# Substitutions in an antibody Fv modelled against a Lactobacillaceae DUF771 protein

The target was a DUF771 domain-containing protein from Lactobacillaceae; the sequence used may represent a single domain.

Target sequence: MSVLLEILKSATPAERQEAAKMLKPYLTVEEKPQKPLRFLSTKEFKARLPRQKNEAWIRDVLLEREPILKQWVYGLHGGKGVKVRFDPAAVDWVLEHRHEIDWRG

Starting Fv, heavy-chain and light-chain variable domains: VH: QVQLQQPGAELVKPGASVKLSCKASGYTFDNQKMNWVKQRPGQGLEWIGNIPPQIDMYHYNEKFKNKATLTVDTSSSTAYMQLSSLTSDDSAVYYCANSGGGLRYWGQGTLVTVSA VL: DIVMTQAAPSVPVTPGESVSISCRSSKSLQLSRNNHLLYWFLQRPGQSPQLLIYRASNRFSGVPDRFSGSGSGTAFTLRISRVEAEDVGVYYCLQNLEVPRTFGAGTKLELK

Predicted structure:
Amino acid sequence: MSVLLEILKSATPAERQEAAKMLKPYLTVEEKPQKPLRFLSTKEFKARLPRQKNEAWIRDVLLEREPILKQWVYGLHGGKGVKVRFDPAAVDWVLEHRHEIDWRG
Amino acid sequence: QVQLQQPGAELVKPGASVKLSCKASGYTFDNQKMNWVKQRPGQGLEWIGNIPPQIDMYHYNEKFKNKATLTVDTSSSTAYMQLSSLTSDDSAVYYCANSGGGLRYWGQGTLVTVSA
Amino acid sequence: DIVMTQAAPSVPVTPGESVSISCRSSKSLQLSRNNHLLYWFLQRPGQSPQLLIYRASNRFSGVPDRFSGSGSGTAFTLRISRVEAEDVGVYYCLQNLEVPRTFGAGTKLELK
């Protein structure tokens, strides 16, 4: 470890940048990988909730009480035949904040 | 290595449309949303919208309703943005950028010049 | 829409000085405990923006440790210690909590 550090200390800025490029695949300094983007139907989203709620409640009540979720919901107002799709990140948020959500109704 | 390739420039006439491309490589295209950002000369950054590749829907900044249309071609790992009814206000650099939350990788931008 | 405010349009600096750039949001950017959806970018003249800081305080890969991010809720700071000539450019903050994603107007770091 200290030998590697001494080499990097003496390197030019260009050499350090090139070394960083070579090391990048082996380092954990970048943002955590996102989960694979596999969108959920409303039925699939419902199945992942910590409370038993029907699909209409999810679309008409939950998303209005917690509008932050709408950033992960596509097709919400798309009309007939448009399927609503949920980014799995919406599930993660609901599970993390489940004690702060008003589940009444 | 993640790369987002954009054409360097487009010269277009007022009232026309242009379709800008962003070809992605170095990652699984279907796993990440593509974002588009506008920058007028000498001005700041403005988010246009994002599109997930697995569905035929996108989110957009309401300011660009009826101006920008986002699509993808998953077979070629290419995202597109069509700008319609061009005016001089649309003259800008348009970037594509990806990663879930961070916009980690950016294209070089396409300079769109709307000139009579 | 969440309004992002960078109050200083420019900050003059002498190389070797430390500076701070402020960004405020019109609503809390806290997604979860210790997770704020605030991002910092540098755009050098003639270049694309590059990510510096993600989720308020995390340096992106390859960003020198003289850059650090802090803040929570609605108030965020980018600190640049020992400014170098290559740090010249425009710094933008971005929120990714709500659609539309919104940038601050930018703060230009200029050499005196």

The target site considered here comprised loop residues within Q34–F39 and V73–D87, together with helical residues within I68–W72 and D92–H97. Numbering was sequential along each chain and followed no antibody scheme.

Every structure and effect described below came from computation, and none was measured. Each mutant was made from, and compared with, the best design available at that point, termed the parent sequence.

## 1. Heavy-chain K33→Y

With heavy-chain K33→Y, predicted binding deteriorated relative to the parent sequence. The substitution exchanged a flexible cation in CDR-H1 for an aromatic ring. Neither the starting Fv nor the mutant could be placed reliably on the target, so no contact explained the difference.

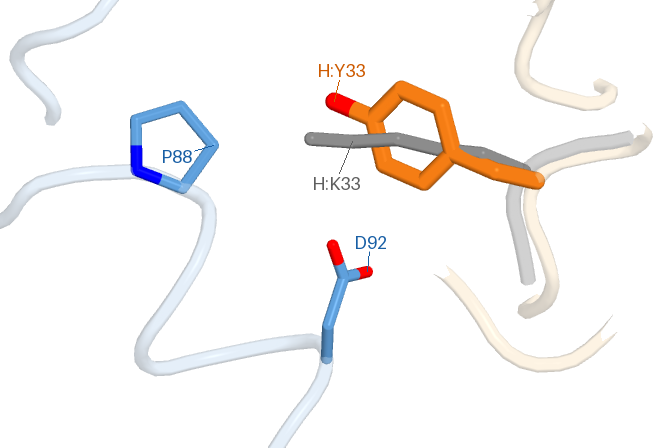
Heavy-chain K33→Y near target P88 and D92, with the parent overlaid on the mutant pose; the old side chain is gray, the new one orange and target residues blue. The close-ups each come from a single predicted structure, whose polar contacts are dashed; the text follows the consensus of the predictions, so the two can differ.

## 2. Heavy-chain N31→D/G101→Y

Engineered into the parent sequence, heavy-chain N31→D/G101→Y loosened predicted binding. It added negative charge to CDR-H1 and bulk to CDR-H3, but the binding mode remained undefined.

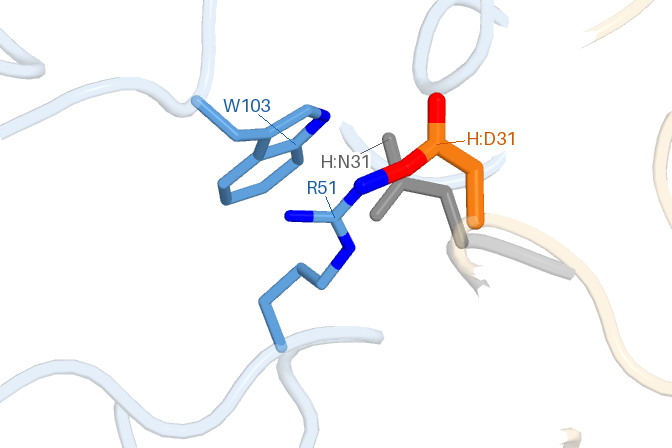
Heavy-chain N31→D near target R51 and W103, with the parent overlaid on the mutant pose.

## 3. Heavy-chain K33→L / light-chain S61→N

The heavy-chain K33→L / light-chain S61→N mutant was predicted to bind more weakly than the parent sequence. An aliphatic side chain in CDR-H1 and an amide in CDR-L2 yielded no dependable pose from which to infer a cause.

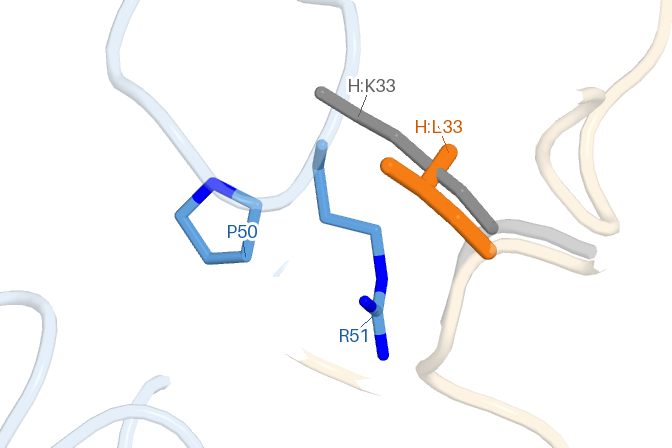
Heavy-chain K33→L near target P50 and R51, with the parent overlaid on the mutant pose.

## 4. Heavy-chain N31→D/K33→Y / light-chain L31→Y

For heavy-chain N31→D/K33→Y / light-chain L31→Y, the computed trend in binding was downward. Tyrosines in both CDR-H1 and CDR-L1, alongside the aspartate, still left the Fv without a settled orientation.

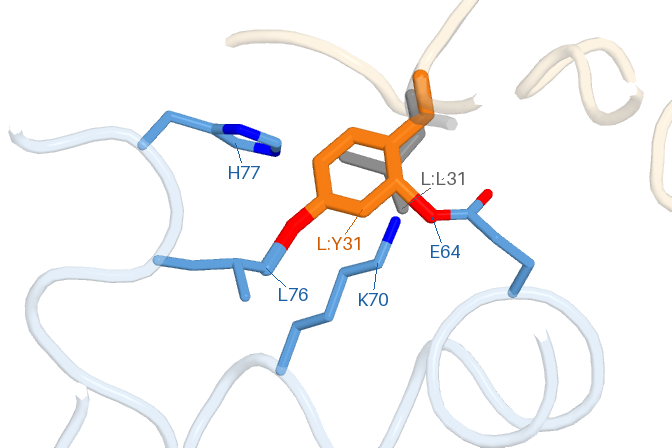
Light-chain L31→Y near target E64, K70, L76 and H77, with the parent overlaid on the mutant pose.

## 5. Light-chain Y39→F/S61→W

With light-chain Y39→F/S61→W, modelled binding declined. Removing a hydroxyl from CDR-L1 and adding an indole to CDR-L2 made these loops more hydrophobic, but no credible interface emerged.

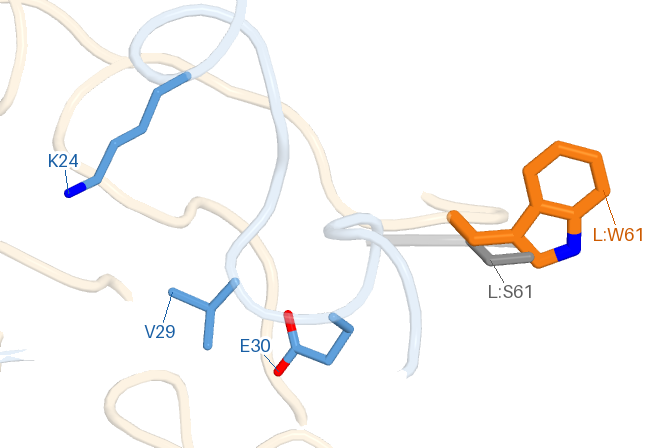
Light-chain S61→W near target K24, V29 and E30.

## 6. Heavy-chain D30→F/K33→Y

Introducing heavy-chain D30→F/K33→Y weakened predicted binding. Both charged CDR-H1 residues became aromatic, yet the placement again remained uncertain. The starting Fv therefore continued as the parent sequence.

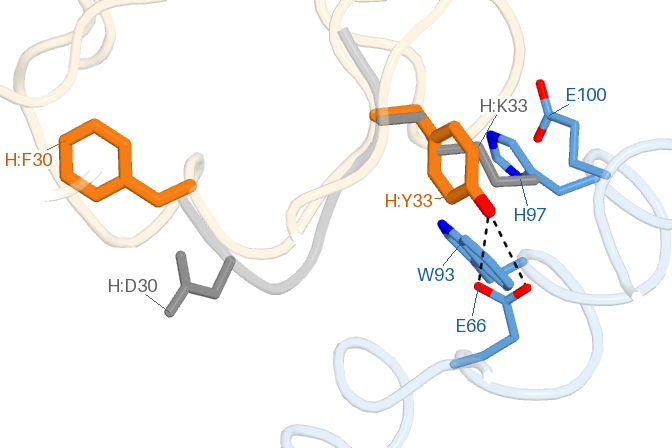
Heavy-chain D30→F/K33→Y near target E66, W93, H97 and E100, with the parent overlaid on the mutant pose.

## 7. Heavy-chain G100→R / light-chain L97→F

The heavy-chain G100→R / light-chain L97→F mutant was predicted to bind more strongly than the parent sequence, and a well-defined pose appeared for the first time. In CDR-H3, heavy-chain R100 hydrogen-bonded to target Q34 and to the backbone of target K35 and P36, while lying against target Q34 and L37. Arginine has the reach and the donor groups to engage an exposed loop backbone, whereas glycine has no side chain to offer.

In CDR-L3, light-chain F97 rested on target I68, and its backbone hydrogen-bonded to target Q71. The pair may have fixed the orientation by holding separate parts of the site, although their contributions were not separated. Both were carried forward.

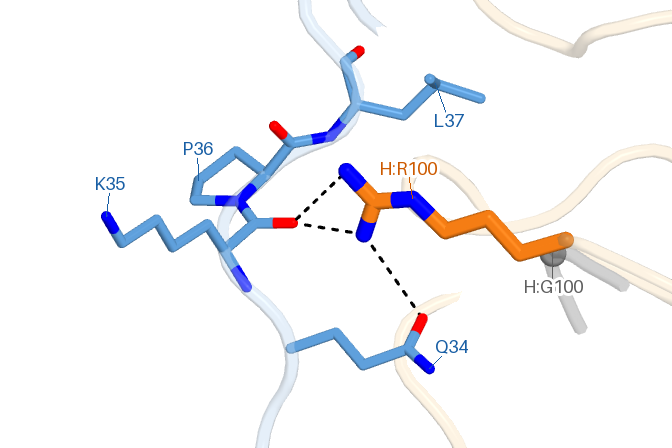
Heavy-chain G100→R with target Q34, K35, P36 and L37.

## 8. Heavy-chain K33→Y

For heavy-chain K33→Y on the new parent sequence, predicted binding moved sharply upward. The lysine had formed a salt bridge with target D87 and had both hydrogen-bonded to and leaned against target Y74. The tyrosine kept a hydrogen bond to target D87 and packed against target L37, F39 and Y74. Heavy-chain H59 also gained a hydrogen bond to target Y74.

Tyrosine apparently suited this hydrophobic patch with an acidic edge, covering the patch with its ring while still supplying a polar partner. The same substitution had been unfavorable in mutant 1, which suggested that its value depended on an established pose. It was retained.

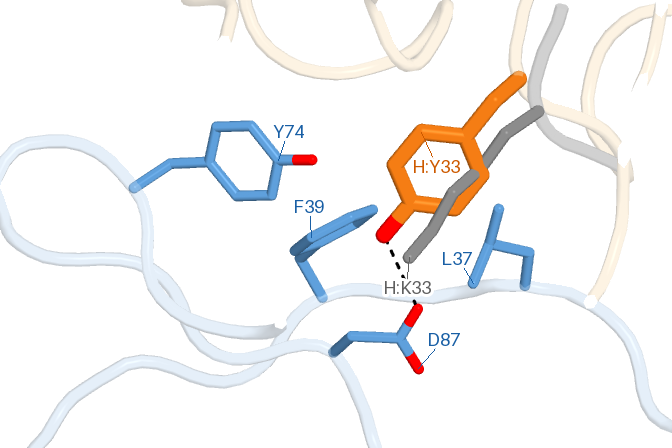
Heavy-chain K33→Y with target L37, F39, Y74 and D87.

## 9. Heavy-chain N31→L/R100→W / light-chain L31→H

With heavy-chain N31→L/R100→W / light-chain L31→H, predicted binding deteriorated severely, and the defined pose was lost. In the parent sequence, heavy-chain N31 and R100 had hydrogen-bonded to the backbone of target L37 and K35, respectively, and light-chain L31 had packed against target I68 and W93.

Leucine cannot form side-chain hydrogen bonds, tryptophan lacks the flexible reach of arginine, and histidine is more polar than the leucine it replaced. Any of these changes could have contributed, and none was kept.

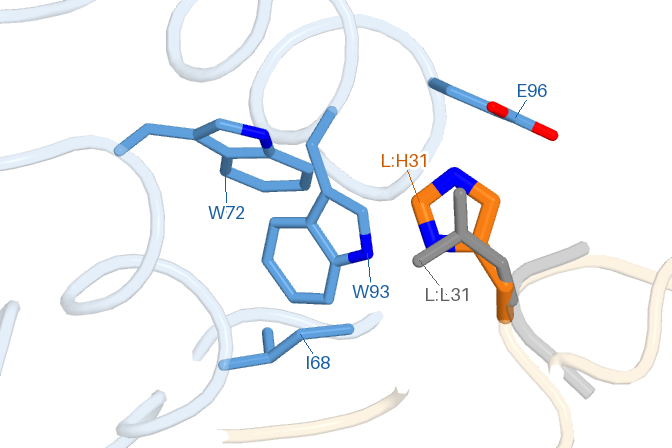
Light-chain L31→H with target I68, W72, W93 and E96.

## 10. Heavy-chain D30→T/Q54→E / light-chain L31→Y

Engineered into the parent sequence, heavy-chain D30→T/Q54→E / light-chain L31→Y tightened predicted binding. Light-chain Y31 packed against target W72 and W93, where leucine had met target I68 and W93, and the backbone hydrogen bond to target H97 persisted. An aromatic ring plausibly complemented the tryptophans, although this substitution was not isolated.

Heavy-chain T30, like the aspartate, only grazed target L37. In CDR-H2, heavy-chain E54 made no persistent contact, giving up the glutamine's packing on target L37 and its hydrogen bond to that residue's backbone. Packing on target Q34 passed from heavy-chain R100 to heavy-chain Q32. All three substitutions were carried forward.

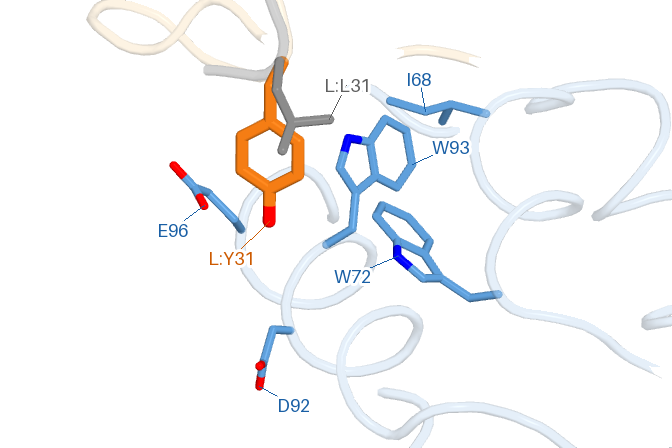
Light-chain L31→Y with target I68, W72, D92, W93 and E96.

## 11. Light-chain V99→L

The light-chain V99→L mutant was predicted to bind about as well as the parent sequence. Both side chains lay against target Q71, so the larger CDR-L3 residue found no new partner. Light-chain S32 lost its hydrogen bond to target E96 without an evident net cost. Valine was kept.

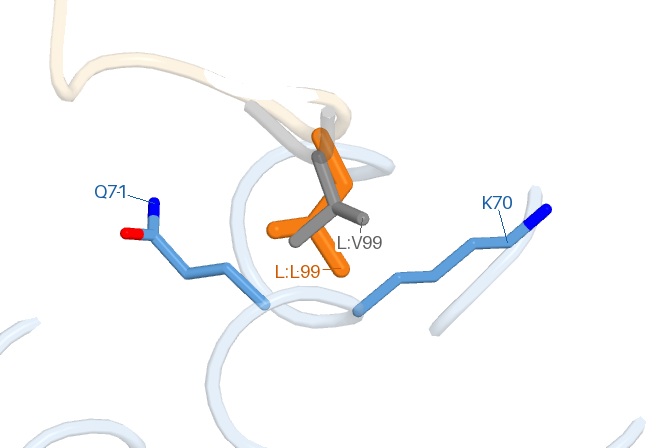
Light-chain V99→L with target K70 and Q71.

## 12. Heavy-chain Q32→Y

For heavy-chain Q32→Y, computed binding showed no clear movement. The glutamine in CDR-H1 had both hydrogen-bonded to and packed against target Q34. Tyrosine kept only the packing, while heavy-chain R100 regained its own packing on that residue. These changes may have offset one another, and the parent sequence stood.

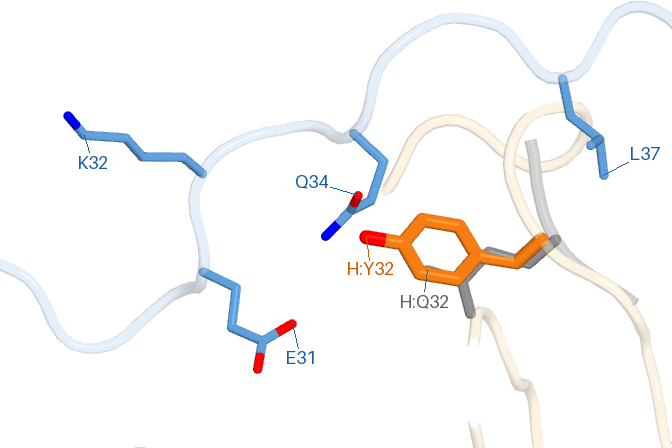
Heavy-chain Q32→Y with target E31, K32, Q34 and L37.

## 13. Heavy-chain T30→E/R100→Y / light-chain R101→P

With heavy-chain T30→E/R100→Y / light-chain R101→P, predicted binding fell steeply, and no reliable pose remained. Heavy-chain T30 had been marginal to the interface. By contrast, heavy-chain R100 had hydrogen-bonded to the backbone of target K35 and packed on target L37, and light-chain R101 had hydrogen-bonded to target Q71.

Removing both arginines probably weakened the hold of CDR-H3 and CDR-L3 at once, and proline may also have distorted the latter loop. The mutant was discarded.

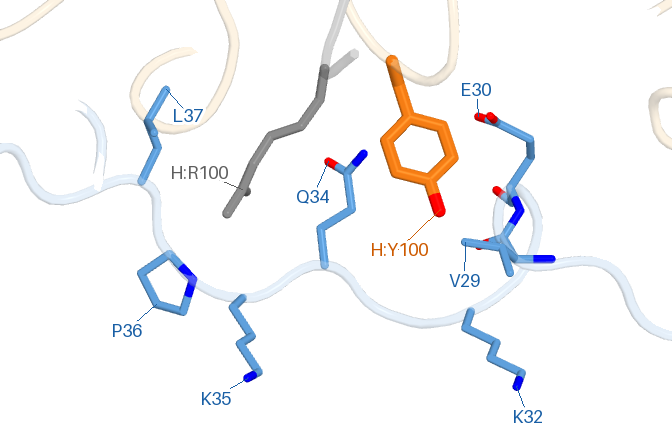
Heavy-chain R100→Y near target Q34, K35, P36 and L37, with the mutant overlaid on the parent pose.

## 14. Light-chain F97→I

Introducing light-chain F97→I preserved predicted binding. Isoleucine reproduced both the packing on target I68 and the backbone hydrogen bond to target Q71, although heavy-chain Q32 no longer packed on target Q34. An aromatic ring thus appeared dispensable here, provided a hydrophobic side chain remained. Phenylalanine stayed in the parent sequence.

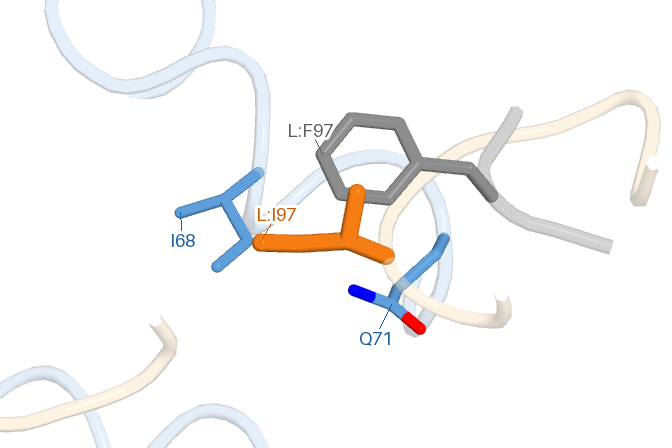
Light-chain F97→I with target I68 and Q71.

## 15. Heavy-chain P52→V/R100→Y/R104→Y

The heavy-chain P52→V/R100→Y/R104→Y mutant was predicted to bind more weakly than the parent sequence. In CDR-H2, valine maintained the proline's packing on target F39 and Y74. Neither CDR-H3 tyrosine engaged the target consistently, so the hold of heavy-chain R100 on target K35 and L37 was lost, as was the slight contact of heavy-chain R104 with target Q34.

The pose shifted: heavy-chain N31 came to rest on target P36, but heavy-chain Q32 lost its contacts with target Q34, and heavy-chain H59 its hydrogen bond to target Y74. Loss of heavy-chain R100 was a plausible cause, shared with mutants 9 and 13 but never tested alone. The substitutions were not adopted.

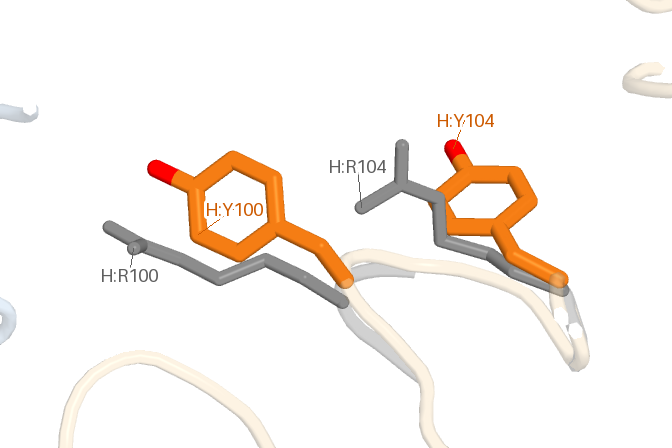
Heavy-chain R100→Y/R104→Y, with the parent overlaid on the mutant pose and no target residue close enough to be drawn.

## Best design and requirements of the target

Mutant 10 was the best design overall, carrying heavy-chain D30→T/K33→Y/Q54→E/G100→R and light-chain L31→Y/L97→F. Its modelled interface was well defined, and its predicted binding far exceeded that of the starting Fv.

Final Fv: VH: QVQLQQPGAELVKPGASVKLSCKASGYTFTNQYMNWVKQRPGQGLEWIGNIPPEIDMYHYNEKFKNKATLTVDTSSSTAYMQLSSLTSDDSAVYYCANSRGGLRYWGQGTLVTVSA VL: DIVMTQAAPSVPVTPGESVSISCRSSKSLQYSRNNHLLYWFLQRPGQSPQLLIYRASNRFSGVPDRFSGSGSGTAFTLRISRVEAEDVGVYYCLQNFEVPRTFGAGTKLELK

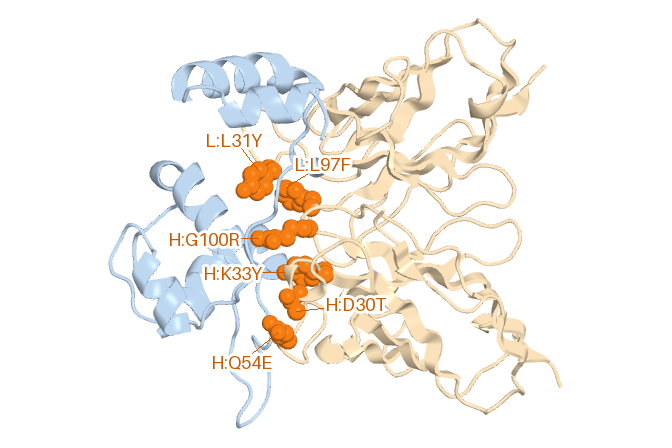
The whole final complex, with the target in pale blue, the Fv in pale orange and side chains that differ from the start as orange spheres.

The predictions favored tyrosine at heavy-chain position 33, the only substitution shown to help in isolation, to cover target L37, F39 and Y74 and hydrogen-bond to target D87. Heavy-chain P52, I55 and M57 extended the hydrophobic cover around target Y74, while heavy-chain N50 and H59 hydrogen-bonded to it. At heavy-chain position 100, the models favored arginine, a long donor able to reach the backbone of target K35.

On the helical side, the favored arrangement had tyrosine at light-chain position 31 against target W72 and W93, phenylalanine or isoleucine at light-chain position 97 against target I68, and light-chain R101 as a polar partner for target Q71. Extra bulk at heavy-chain position 32 or light-chain position 99 brought no predicted benefit. The predictions disfavored every combination that exchanged heavy-chain R100 for an aromatic residue, as well as aromatic additions that left the Fv without a defined pose.